# Reshaping a minibinder for an ADP ribosyltransferase domain

The target is an ADP ribosyltransferase domain-containing protein from Gammaproteobacteria.

Target sequence: MSSSHIHYLLALCLTAIPVTSLAALKYNAQYYSPDSIEAALEDMSDPGFESNYGDFAKIRSQLYQQAGMQNQHLNSSEVDALERYQDDAYQPIRKGLAQGRMDSETETLINEIDSAFEHGIKYKGTVFRGESLLSVYGEAVKVGDIVSPNSYLSTSISKTLSYNFHNGQLSRFELTLGQHGMVIPTVRDDELEVLINRNSLFEVTAINTTPEGNQVIYREVSAEQVGKRPIKDLHSGENLTVTEACIY

Starting binder sequence: MREALRRAFEDMEEAAVRAAREGKSFYEARKEFRRIYRRHGLDSPPHFLRLLEILKERHEERYGLFPPD

The predicted pose of the binder on its target:
Amino acid sequence: MSSSHIHYLLALCLTAIPVTSLAALKYNAQYYSPDSIEAALEDMSDPGFESNYGDFAKIRSQLYQQAGMQNQHLNSSEVDALERYQDDAYQPIRKGLAQGRMDSETETLINEIDSAFEHGIKYKGTVFRGESLLSVYGEAVKVGDIVSPNSYLSTSISKTLSYNFHNGQLSRFELTLGQHGMVIPTVRDDELEVLINRNSLFEVTAINTTPEGNQVIYREVSAEQVGKRPIKDLHSGENLTVTEACIY
Amino acid sequence: MREALRRAFEDMEEAAVRAAREGKSFYEARKEFRRIYRRHGLDSPPHFLRLLEILKERHEERYGLFPPD
């Protein structure tokens, strides 16, 4: 909501000077005043804010219960690999899986995470991932298509928390089968993470394109439910080979 | 009073400008934001997450989107 005076100034600046530079200078004085942060700080002082922000207390309690049980199902190598994934190893793992090549340390971590998915307790429910825009949705990937990620996907039970990482797409995964999602035993309170296994299978059930980006809904499916439908890479929309489609 | 929260937020805003200039995504910069937050003696995850939400919105309105993750 700009004042009418600011609107006129933007119109006048279109011909010679970058409009965003001039508008940013004028709007900084109006939109970034200390009063706006003070209102937010006052709101955060409200009783119950900490427990109710994004259902934090409820979600945290659920995750800690599952994390405790998870420690009884995973060995120390599996737990360590998941913790390292949360820390920094997600980067070389994603890169290595995308490129089809990686060093032996990264390969070992992938093997241990795969082993953790074999042994661990699975999560059943709805999880969210804020991510970069996937422009193939509504083009190469359509509602009803089957998609599979070539890497693990970090998600959160908290929609609010996941939206902090939104950069053009909010993805909602309905883990209806309880086969491919796992609570990481080392819970980090600022992530509240459920990890989705690589090569998992999802049906795209909705694609909603808005001015802010895509909202995409996925439903976990089994190979039997896929039937003869082709399987596409979740991020690129490219058809996967028969060998990749049969590995589950 | 939330003077520590205010000072932490101001330092986080400065760190956000530096992280974006270095080509870091908002997620990559999260570790530095957390370090700043804790340096001010703060430890509440919901308060931290709320400050991150405000930080991202104000930064992107003022300077444009962070690099993608």
């Amino acid at each position: 909501m700009s004042s009418s005076h600011i609107h006129y100034l933007l119109a006048l600046c279109l011909t010679a000077i970058p409009v965003t530079s001039l508008a940013a200078l004028k709007y900084n004085a109006q939109y970034y005043s200390p009063d706006s942060i003070e209102a937010a700080l006052e709101d955060m002082s409200d009783p119950g804010f900490e427990s109710n922000y994004g259902d934090f207390a409820k979600i945290r309690s659920q995750l800690y219960q599952q994390a405790g049980m998870q420690n009884q199902h995973l060995n120390s190598s599996e737990v360590d690999a998941l913790e390292r994934y949360q820390d920094d190893a997600y980067q070389p793992i994603r890169k290595g899986l995308a490129q089809g090549r990686m060093d032996s340390e990264t390969e070992t971590l992938i093997n241990e995470i795969d082993s953790a998915f074999e042994h661990g307790i699975k999560y059943k429910g709805t999880v969210f991932r804020g991510e970069s825009l996937l422009s193939v949705y509504g083009e190469a990937v359509k509602v009803g298509d089957i998609v599979s990620p070539n890497s693990y996907l970090s998600t959160s039970i908290s929609k609010t928390l996941s939206y902090n990482f939104h950069n053009g797409q909010l993805s909602r995964f309905e883990l209806t089968l309880g086969q491919h999602g796992m609570v990481i035993p080392t819970v980090r309170d600022d992530e509240l993470e459920v990890l989705i296994n690589r090569n998992s299978l999802f049906e795209v059930t909705a694609i909603n394109t808005t001015p802010e980006g895509n909202q995409v809904i996925y439903r976990e499916v089994s190979a039997e439910q896929v039937g003869k439908r082709p399987i596409k890479d979740l991020h690129s929309g490219e058809n996967l080979t028969v060998t990749e489609a049969c590995i589950y | 009073m939330r003077e520590a929260l205010r000072r932490a937020f101001e330092d986080m805003e400065e760190a956000a400008v530096r992280a974006a200039r270095e080509g870091k995504s908002f997620y990559e910069a999260r570790k530095e934001f957390r370090r700043i937050y804790r340096r001010h003696g703060l430890d509440s995850p919901p308060h931290f997450l709320r400050l991150l939400e405000i930080l991202k919105e104000r930064h992107e309105e003022r300077y444009g989107l962070f690099p993608p993750d």

All structures and binding effects described here are computed predictions, not measurements.

## Contacts along the binder's helices

Which way, if any, does Arg2Met/Arg50Lys/Arg62Ala move binding?

Prediction: Sharply downward. In the starting binder, Arg2 rests on target Leu41, Arg50 lies against target Met44, Phe49 and Tyr53, and Arg62 has no steady partner. The candidate cannot be placed reliably on the target. Lysine keeps the charge but lacks arginine's flat guanidinium group, which may matter beside aromatic rings. The starting binder remains the working design.

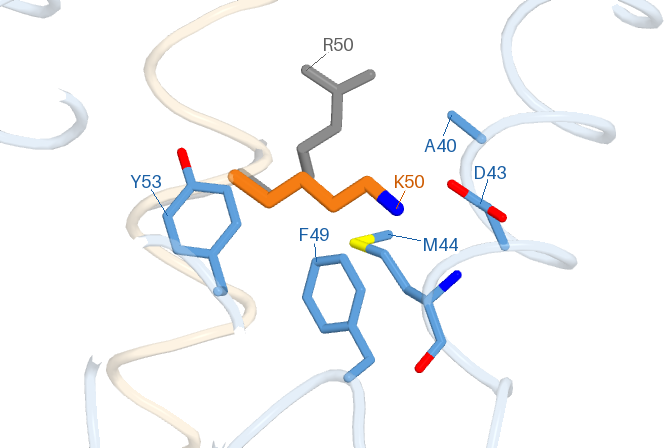
Arg50Lys near target Met44, Phe49 and Tyr53, with the old side chain gray, the new one orange and target residues blue. Each close-up shows one of several predicted models, with close polar atoms joined by dashes; a bond that most other predictions lack is treated as absent in the text.

Does Tyr27Phe/Arg30His/Lys56Ala improve affinity?

Prediction: No, affinity drops steeply, and no dependable complex emerges. Binder Tyr27 and Arg30 ordinarily meet target Phe165, with Arg30 also forming a salt bridge to target Glu191. Binder Lys56 hydrogen bonds to the backbone of target His166. Phenylalanine preserves a ring, but histidine and alanine probably cannot reach those polar partners.

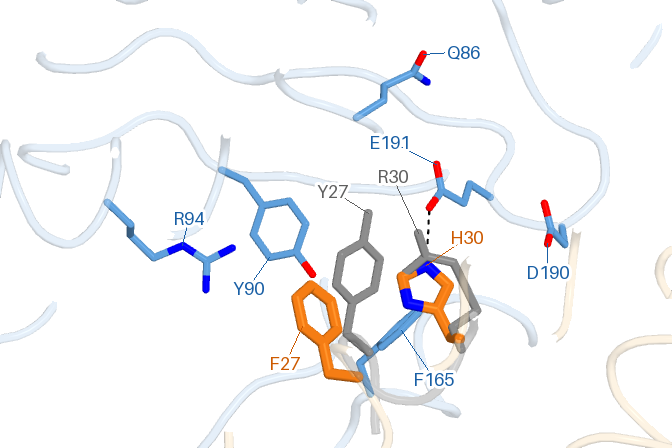
Tyr27Phe/Arg30His beside target Tyr90, Phe165 and Glu191.

Is Leu52Phe/Glu53Ile/Asp69Ala going to bind worse?

Prediction: Yes, far worse, with no convincing placement. In the working design, Leu52 grazes target Asn164, Glu53 hydrogen bonds to target Tyr53, and Asp69 pairs with target Arg94. Neither isoleucine nor alanine can supply those side-chain bonds, although the added bulk at 52 could also contribute.

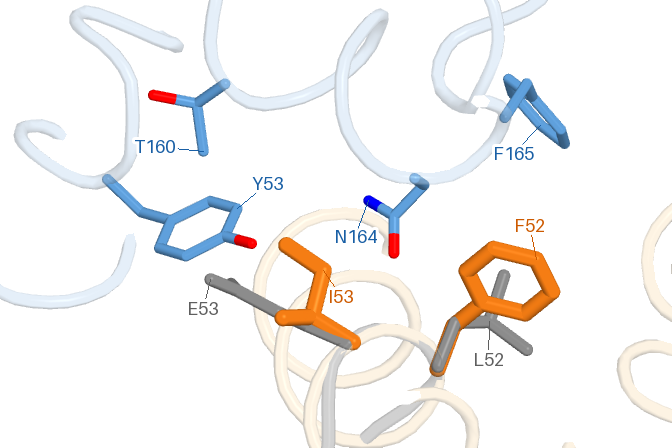
Leu52Phe/Glu53Ile near target Tyr53 and Asn164.

Is Phe9Asn/Arg58Val worse at binding than the working design?

Prediction: Yes, much worse, and its position on the target is uncertain. Binder Phe9 covers target Ile37, while Arg58 only brushes that region. A small polar asparagine is plausibly a poor substitute for a ring against this hydrophobic side chain.

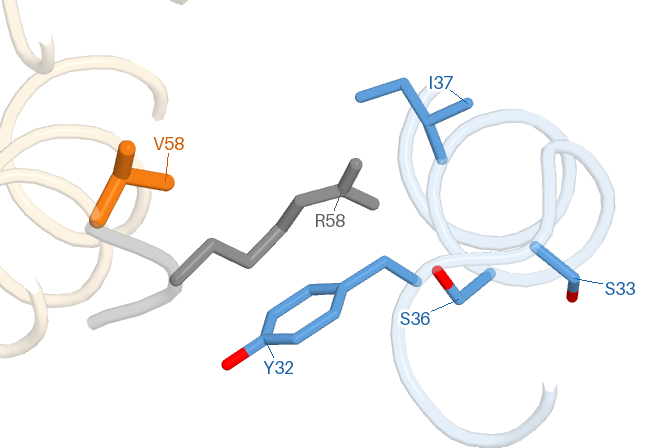
Arg58Val beside target Ser33, Ser36 and Ile37.

What is Tyr27Arg/Glu57Ala/Glu60His likely to do to binding?

Prediction: Likely enhance it. Binder Arg27 keeps tyrosine's packing against target Tyr90 and Phe165 and adds a hydrogen bond to Tyr90, despite the like charge of target Arg94 nearby. On the binder's third helix, Ala57 meets target Tyr32, whereas glutamate had no steady partner; position 60 remains unengaged. Binder Arg30 also switches its salt bridge from target Glu191 to Asp190. The gain cannot be assigned to one replacement, and all three enter the working design.

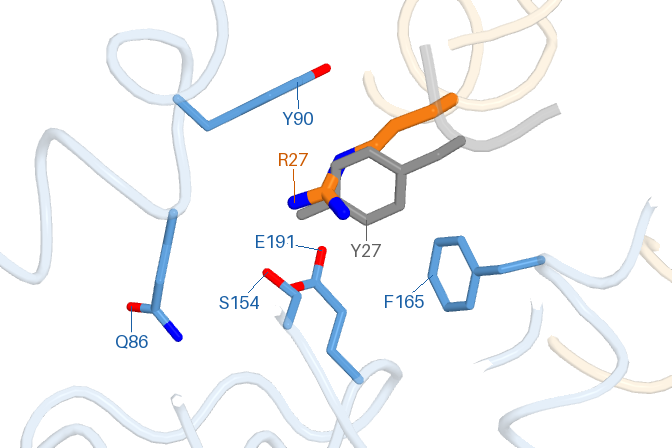
Tyr27Arg near target Tyr90, Phe165 and Glu191.

## Around target Tyr53, Phe56 and Asp190

In what direction does Pro46Ala/Glu61Lys/Arg62Lys move binding?

Prediction: Far downward. Binder Pro46, near the start of the third helix, nestles against target Glu50, Tyr53 and Phe56. Alanine exchanges the Phe56 contact for target Phe49, and the binder shifts. Binder Lys61 loses glutamate's contact with target Tyr32, while position 62 stays free. Proline's rigid ring may help seat the helix. The working design is unchanged.

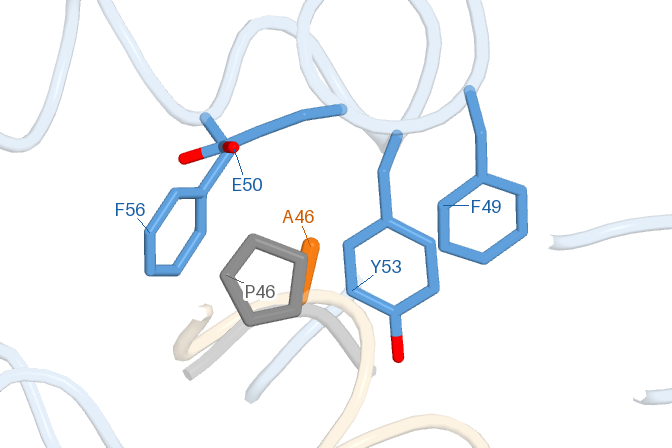
Pro46Ala among target Phe49, Glu50, Tyr53 and Phe56.

Would Glu28Leu/Leu49Arg/Glu61Ala improve affinity?

Prediction: No, affinity falls heavily, leaving no reliable bound structure. Binder Glu28 and Glu61 normally touch target Gln91 and Tyr32, respectively, and Leu49 fits among target Tyr53, Leu161 and Asp190. Even with that aspartate close by, a long, charged arginine may be hard to accommodate in this partly hydrophobic site.

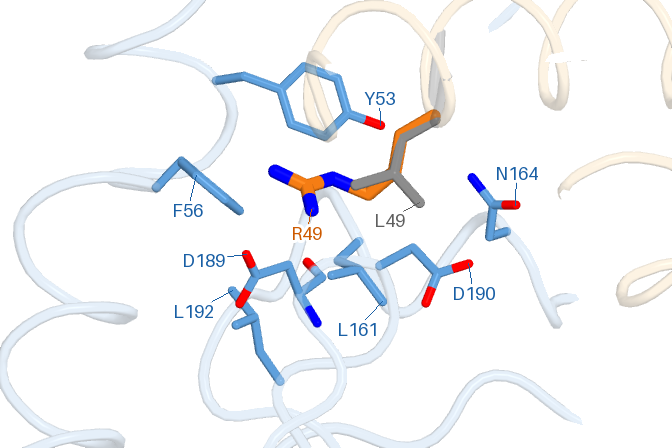
Leu49Arg near target Tyr53, Leu161 and Asp190.

Will Arg30Ile/Lys31Gln/Leu52Tyr bind the target worse?

Prediction: Yes, by a wide margin, with no trustworthy placement. On the binder's second helix, Arg30 pairs with target Asp190, and Lys31 with target Asp87 and Asp88. Neutral replacements cannot make these salt bridges, a plausible cause of the loss. Tyrosine also adds bulk where binder Leu52 meets target Asn164.

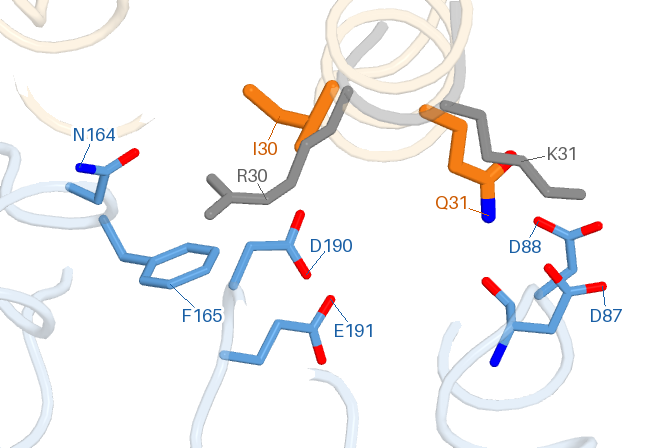
Arg30Ile/Lys31Gln near target Asp87, Asp88, Phe165 and Asp190.

Is Leu49His/Ile54Val a weaker binder than the working design?

Prediction: No, it is stronger. Binder His49 retains leucine's packing against target Tyr53, Leu161 and Asp190, and hydrogen bonds to target Asn164 and the Asp190 backbone. The smaller binder Val54 touches target Asp35 instead of Ile37. The binder shifts, and its Arg50 gains a salt bridge to target Asp43. This reseating may matter as much as the histidine's bonds. Both replacements are carried forward.

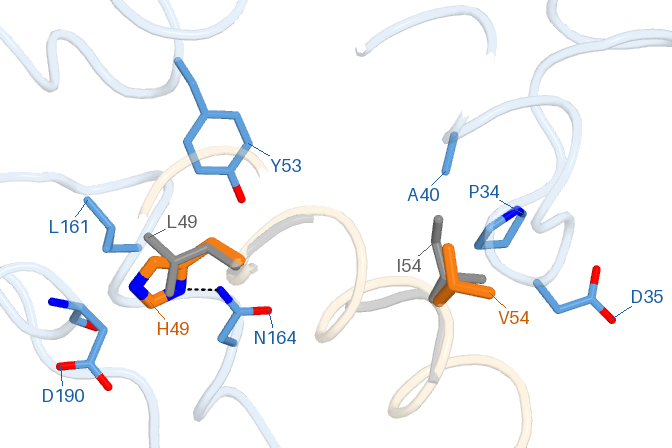
Leu49His/Ile54Val with target Asp35, Tyr53, Leu161, Asn164 and Asp190.

What is the likely effect of Arg27Asn/Pro46Ile?

Prediction: Likely weaker binding. Binder Asn27 still touches target Phe165 and removes a positive charge near target Arg94 and Arg129, while Ile46 keeps all of proline's partners. These contacts do not readily explain the decline, though binder His49 does lose its packing against target Tyr53. Neither replacement is kept.

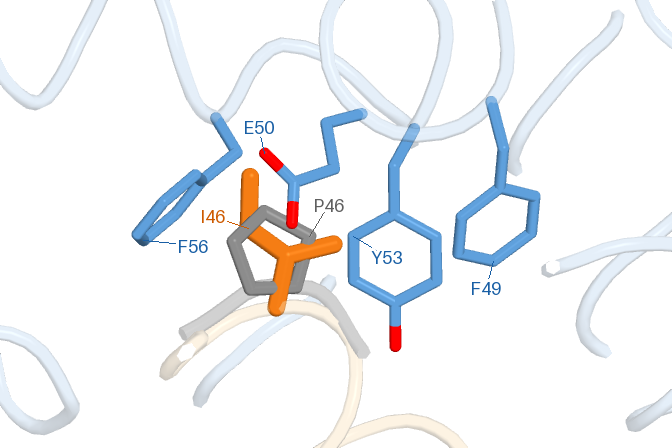
Pro46Ile beside target Phe49, Glu50, Tyr53 and Phe56.

## The target's Ile37 helix and its acidic and aromatic patches

Which way does Phe9Met/Lys31Arg/Arg58Ile shift binding?

Prediction: Steeply downward, without a credible bound arrangement. In the working design, Phe9 sits on target Ile37, Lys31 bridges target Asp87 and Asp88, and Arg58 makes only glancing contact. Methionine stays hydrophobic and arginine stays positive, so shape may matter at 9 or 31. Alternatively, the branched isoleucine at 58 may unsettle the binder's helix.

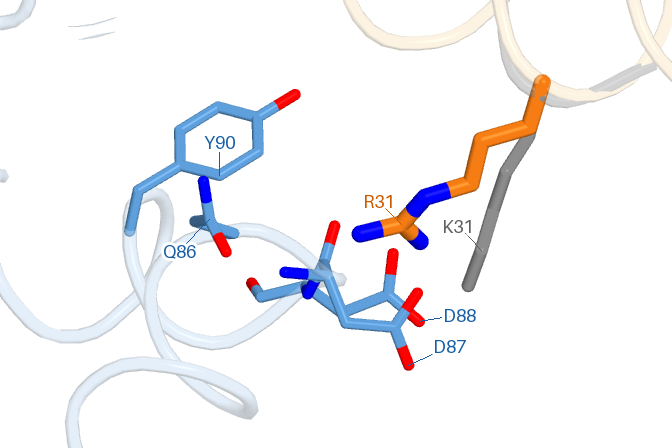
Lys31Arg near target Asp87 and Asp88.

Does Arg2Asn/Phe9Asn/Phe26Leu raise affinity?

Prediction: No, affinity is far lower, and the candidate finds no clear seat. Binder Arg2 normally forms salt bridges with target Glu38 and Glu42 and leans on Leu41, while binder Phe26 skims target Asn164. The asparagines remove both that positive charge and the ring covering target Ile37, which probably loosens the first helix's hold.

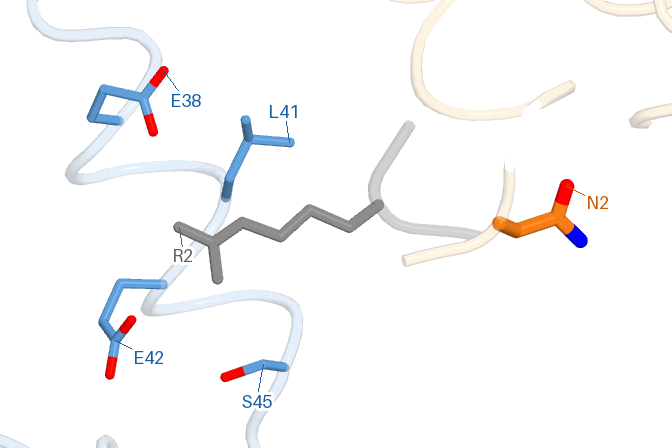
Arg2Asn beside target Glu38, Leu41 and Glu42.

Is Pro46Ala/Val54Ile/Leu65Arg going to bind less well?

Prediction: Yes, much less well, with no dependable complex to inspect. Binder Pro46 ordinarily contacts the target's Phe49, Tyr53 and Phe56 rings, Val54 meets target Asp35, and Leu65 just reaches target Asn167. Pro46Ala again accompanies a large loss, which points toward the proline without isolating it.

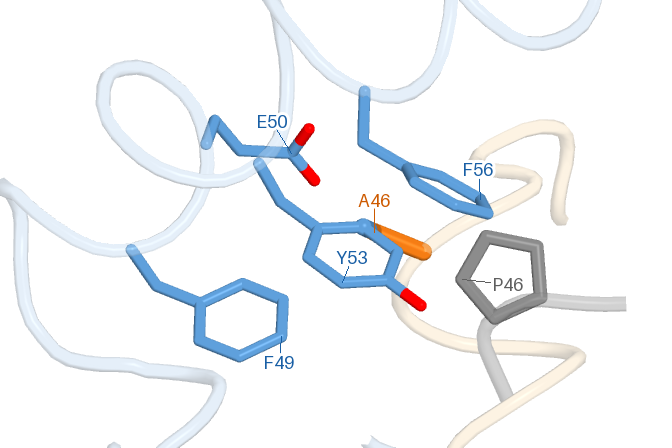
Pro46Ala near target Phe49, Tyr53 and Phe56.

Does Phe9Ile/Glu53Trp/Phe66Asp bind worse than the working design?

Prediction: Yes, far worse, and its placement is unresolved. Binder Phe66 has no steady partner to lose, but Phe9 covers target Ile37 and Glu53 hydrogen bonds to target Tyr53. Bulky tryptophan may crowd that tyrosine, and isoleucine may not fill the space left by the Phe9 ring. The working design stands.

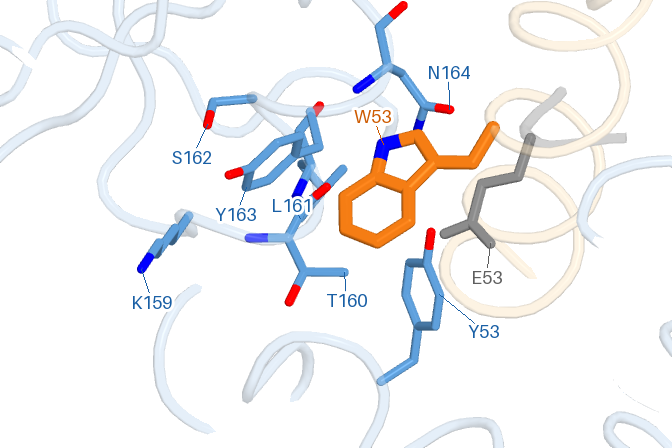
Glu53Trp near target Tyr53, Leu161 and Asn164.

## From target Leu161 to Asn167

What is His49Met/Phe66Leu likely to do to binding?

Prediction: Likely nothing much. Binder Met49 gives up histidine's hydrogen bonds but still fits against target Tyr53, Leu161 and Asp190. Position 66 stays unengaged. Filling the site at 49 thus seems more important than those bonds. The candidate is not adopted.

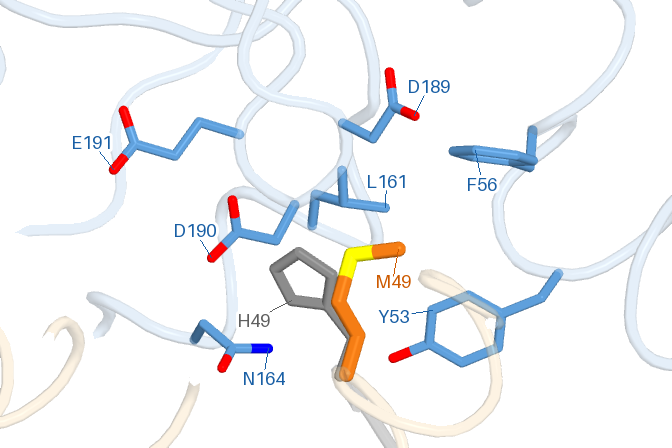
His49Met among target Tyr53, Leu161, Asn164 and Asp190.

In what direction, if any, does His49Leu/Leu65Lys move binding?

Prediction: It stays about where it is. Binder Leu49 packs against the same residues as histidine and bonds to target Asn164 through its backbone, while Lys65, like leucine, only grazes target Asn167. This hints that the earlier Leu49His/Ile54Val gain owes more to valine, though the replacement at 65 clouds the comparison. The working design keeps His49 and Leu65.

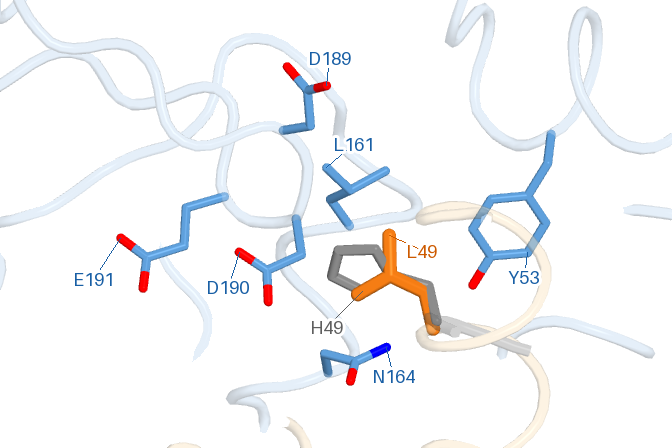
His49Leu beside target Tyr53, Leu161, Asn164 and Asp190.

Does Lys56Arg/Glu61Lys/Leu65Met improve affinity for the target?

Prediction: Yes, affinity improves. Binder Arg56 trades lysine's hydrogen bond to the target His166 backbone for packing along target Tyr163, Asn164 and His166. Binder Lys61 forms a salt bridge with target Asp35, where glutamate had no steady partner, and Met65 settles against target Asn167. Broader packing and complementary charge could both help. Glu61Lys also appears in an earlier, much poorer candidate without this bridge, so its value may depend on its surroundings. All three are kept.

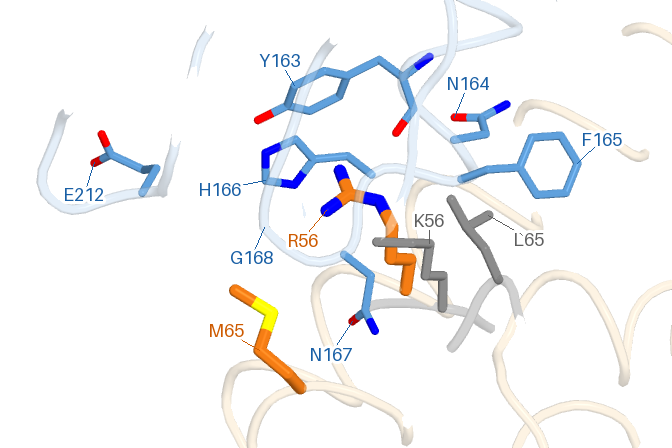
Lys56Arg/Leu65Met along target Tyr163, Asn164, His166 and Asn167.

## The interface as a whole

The best design overall carries Tyr27Arg/Leu49His/Ile54Val/Lys56Arg/Glu57Ala/Glu60His/Glu61Lys/Leu65Met and is predicted to bind far better than the start.

Final sequence: MREALRRAFEDMEEAAVRAAREGKSFREARKEFRRIYRRHGLDSPPHFHRLLEVLRARHHKRYGMFPPD

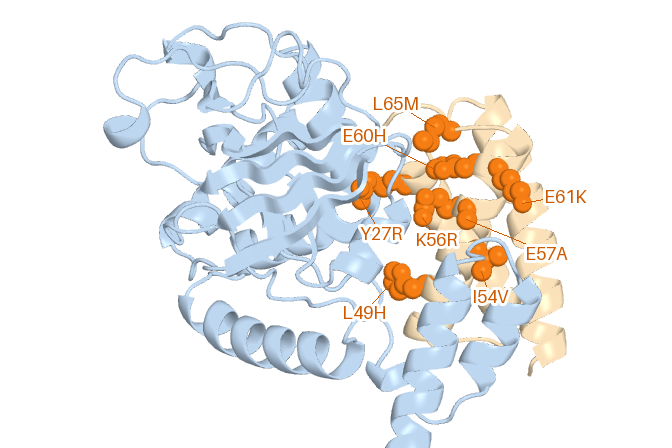
The final complex, with the target pale blue, the binder pale orange and side chains that differ from the start as orange spheres.

The predictions favor a binder that covers the target's hydrophobic patches with well-fitting side chains: Phe9 on target Ile37, Pro46 on target Phe56, and Arg50 across target Met44, Phe49 and Tyr53. Binder position 49 accepts histidine, leucine or methionine against target Tyr53 and Leu161, while binder Glu53 supplies a hydrogen bond to that tyrosine.

Around this packing, they favor positive charges facing the target's acids. Binder Arg2 and Arg6 meet target Glu38, Arg30 and Arg34 meet target Glu191, Lys31 meets target Asp87 and Asp88, and Lys61 meets target Asp35. The better-scoring designs also place small side chains at binder 54 and 57, beside the target's Asp35 loop, and long ones at 27, 56 and 65, along target Tyr163 to Asn167.

The predictions argue against replacing binder Phe9 or Pro46, neutralizing 30 and 31, putting arginine at 49, or making 53 bulky and hydrophobic. Even swaps between lysine and arginine deserve care at 31 and 50. Because every candidate combines replacements, each of these preferences remains an inference.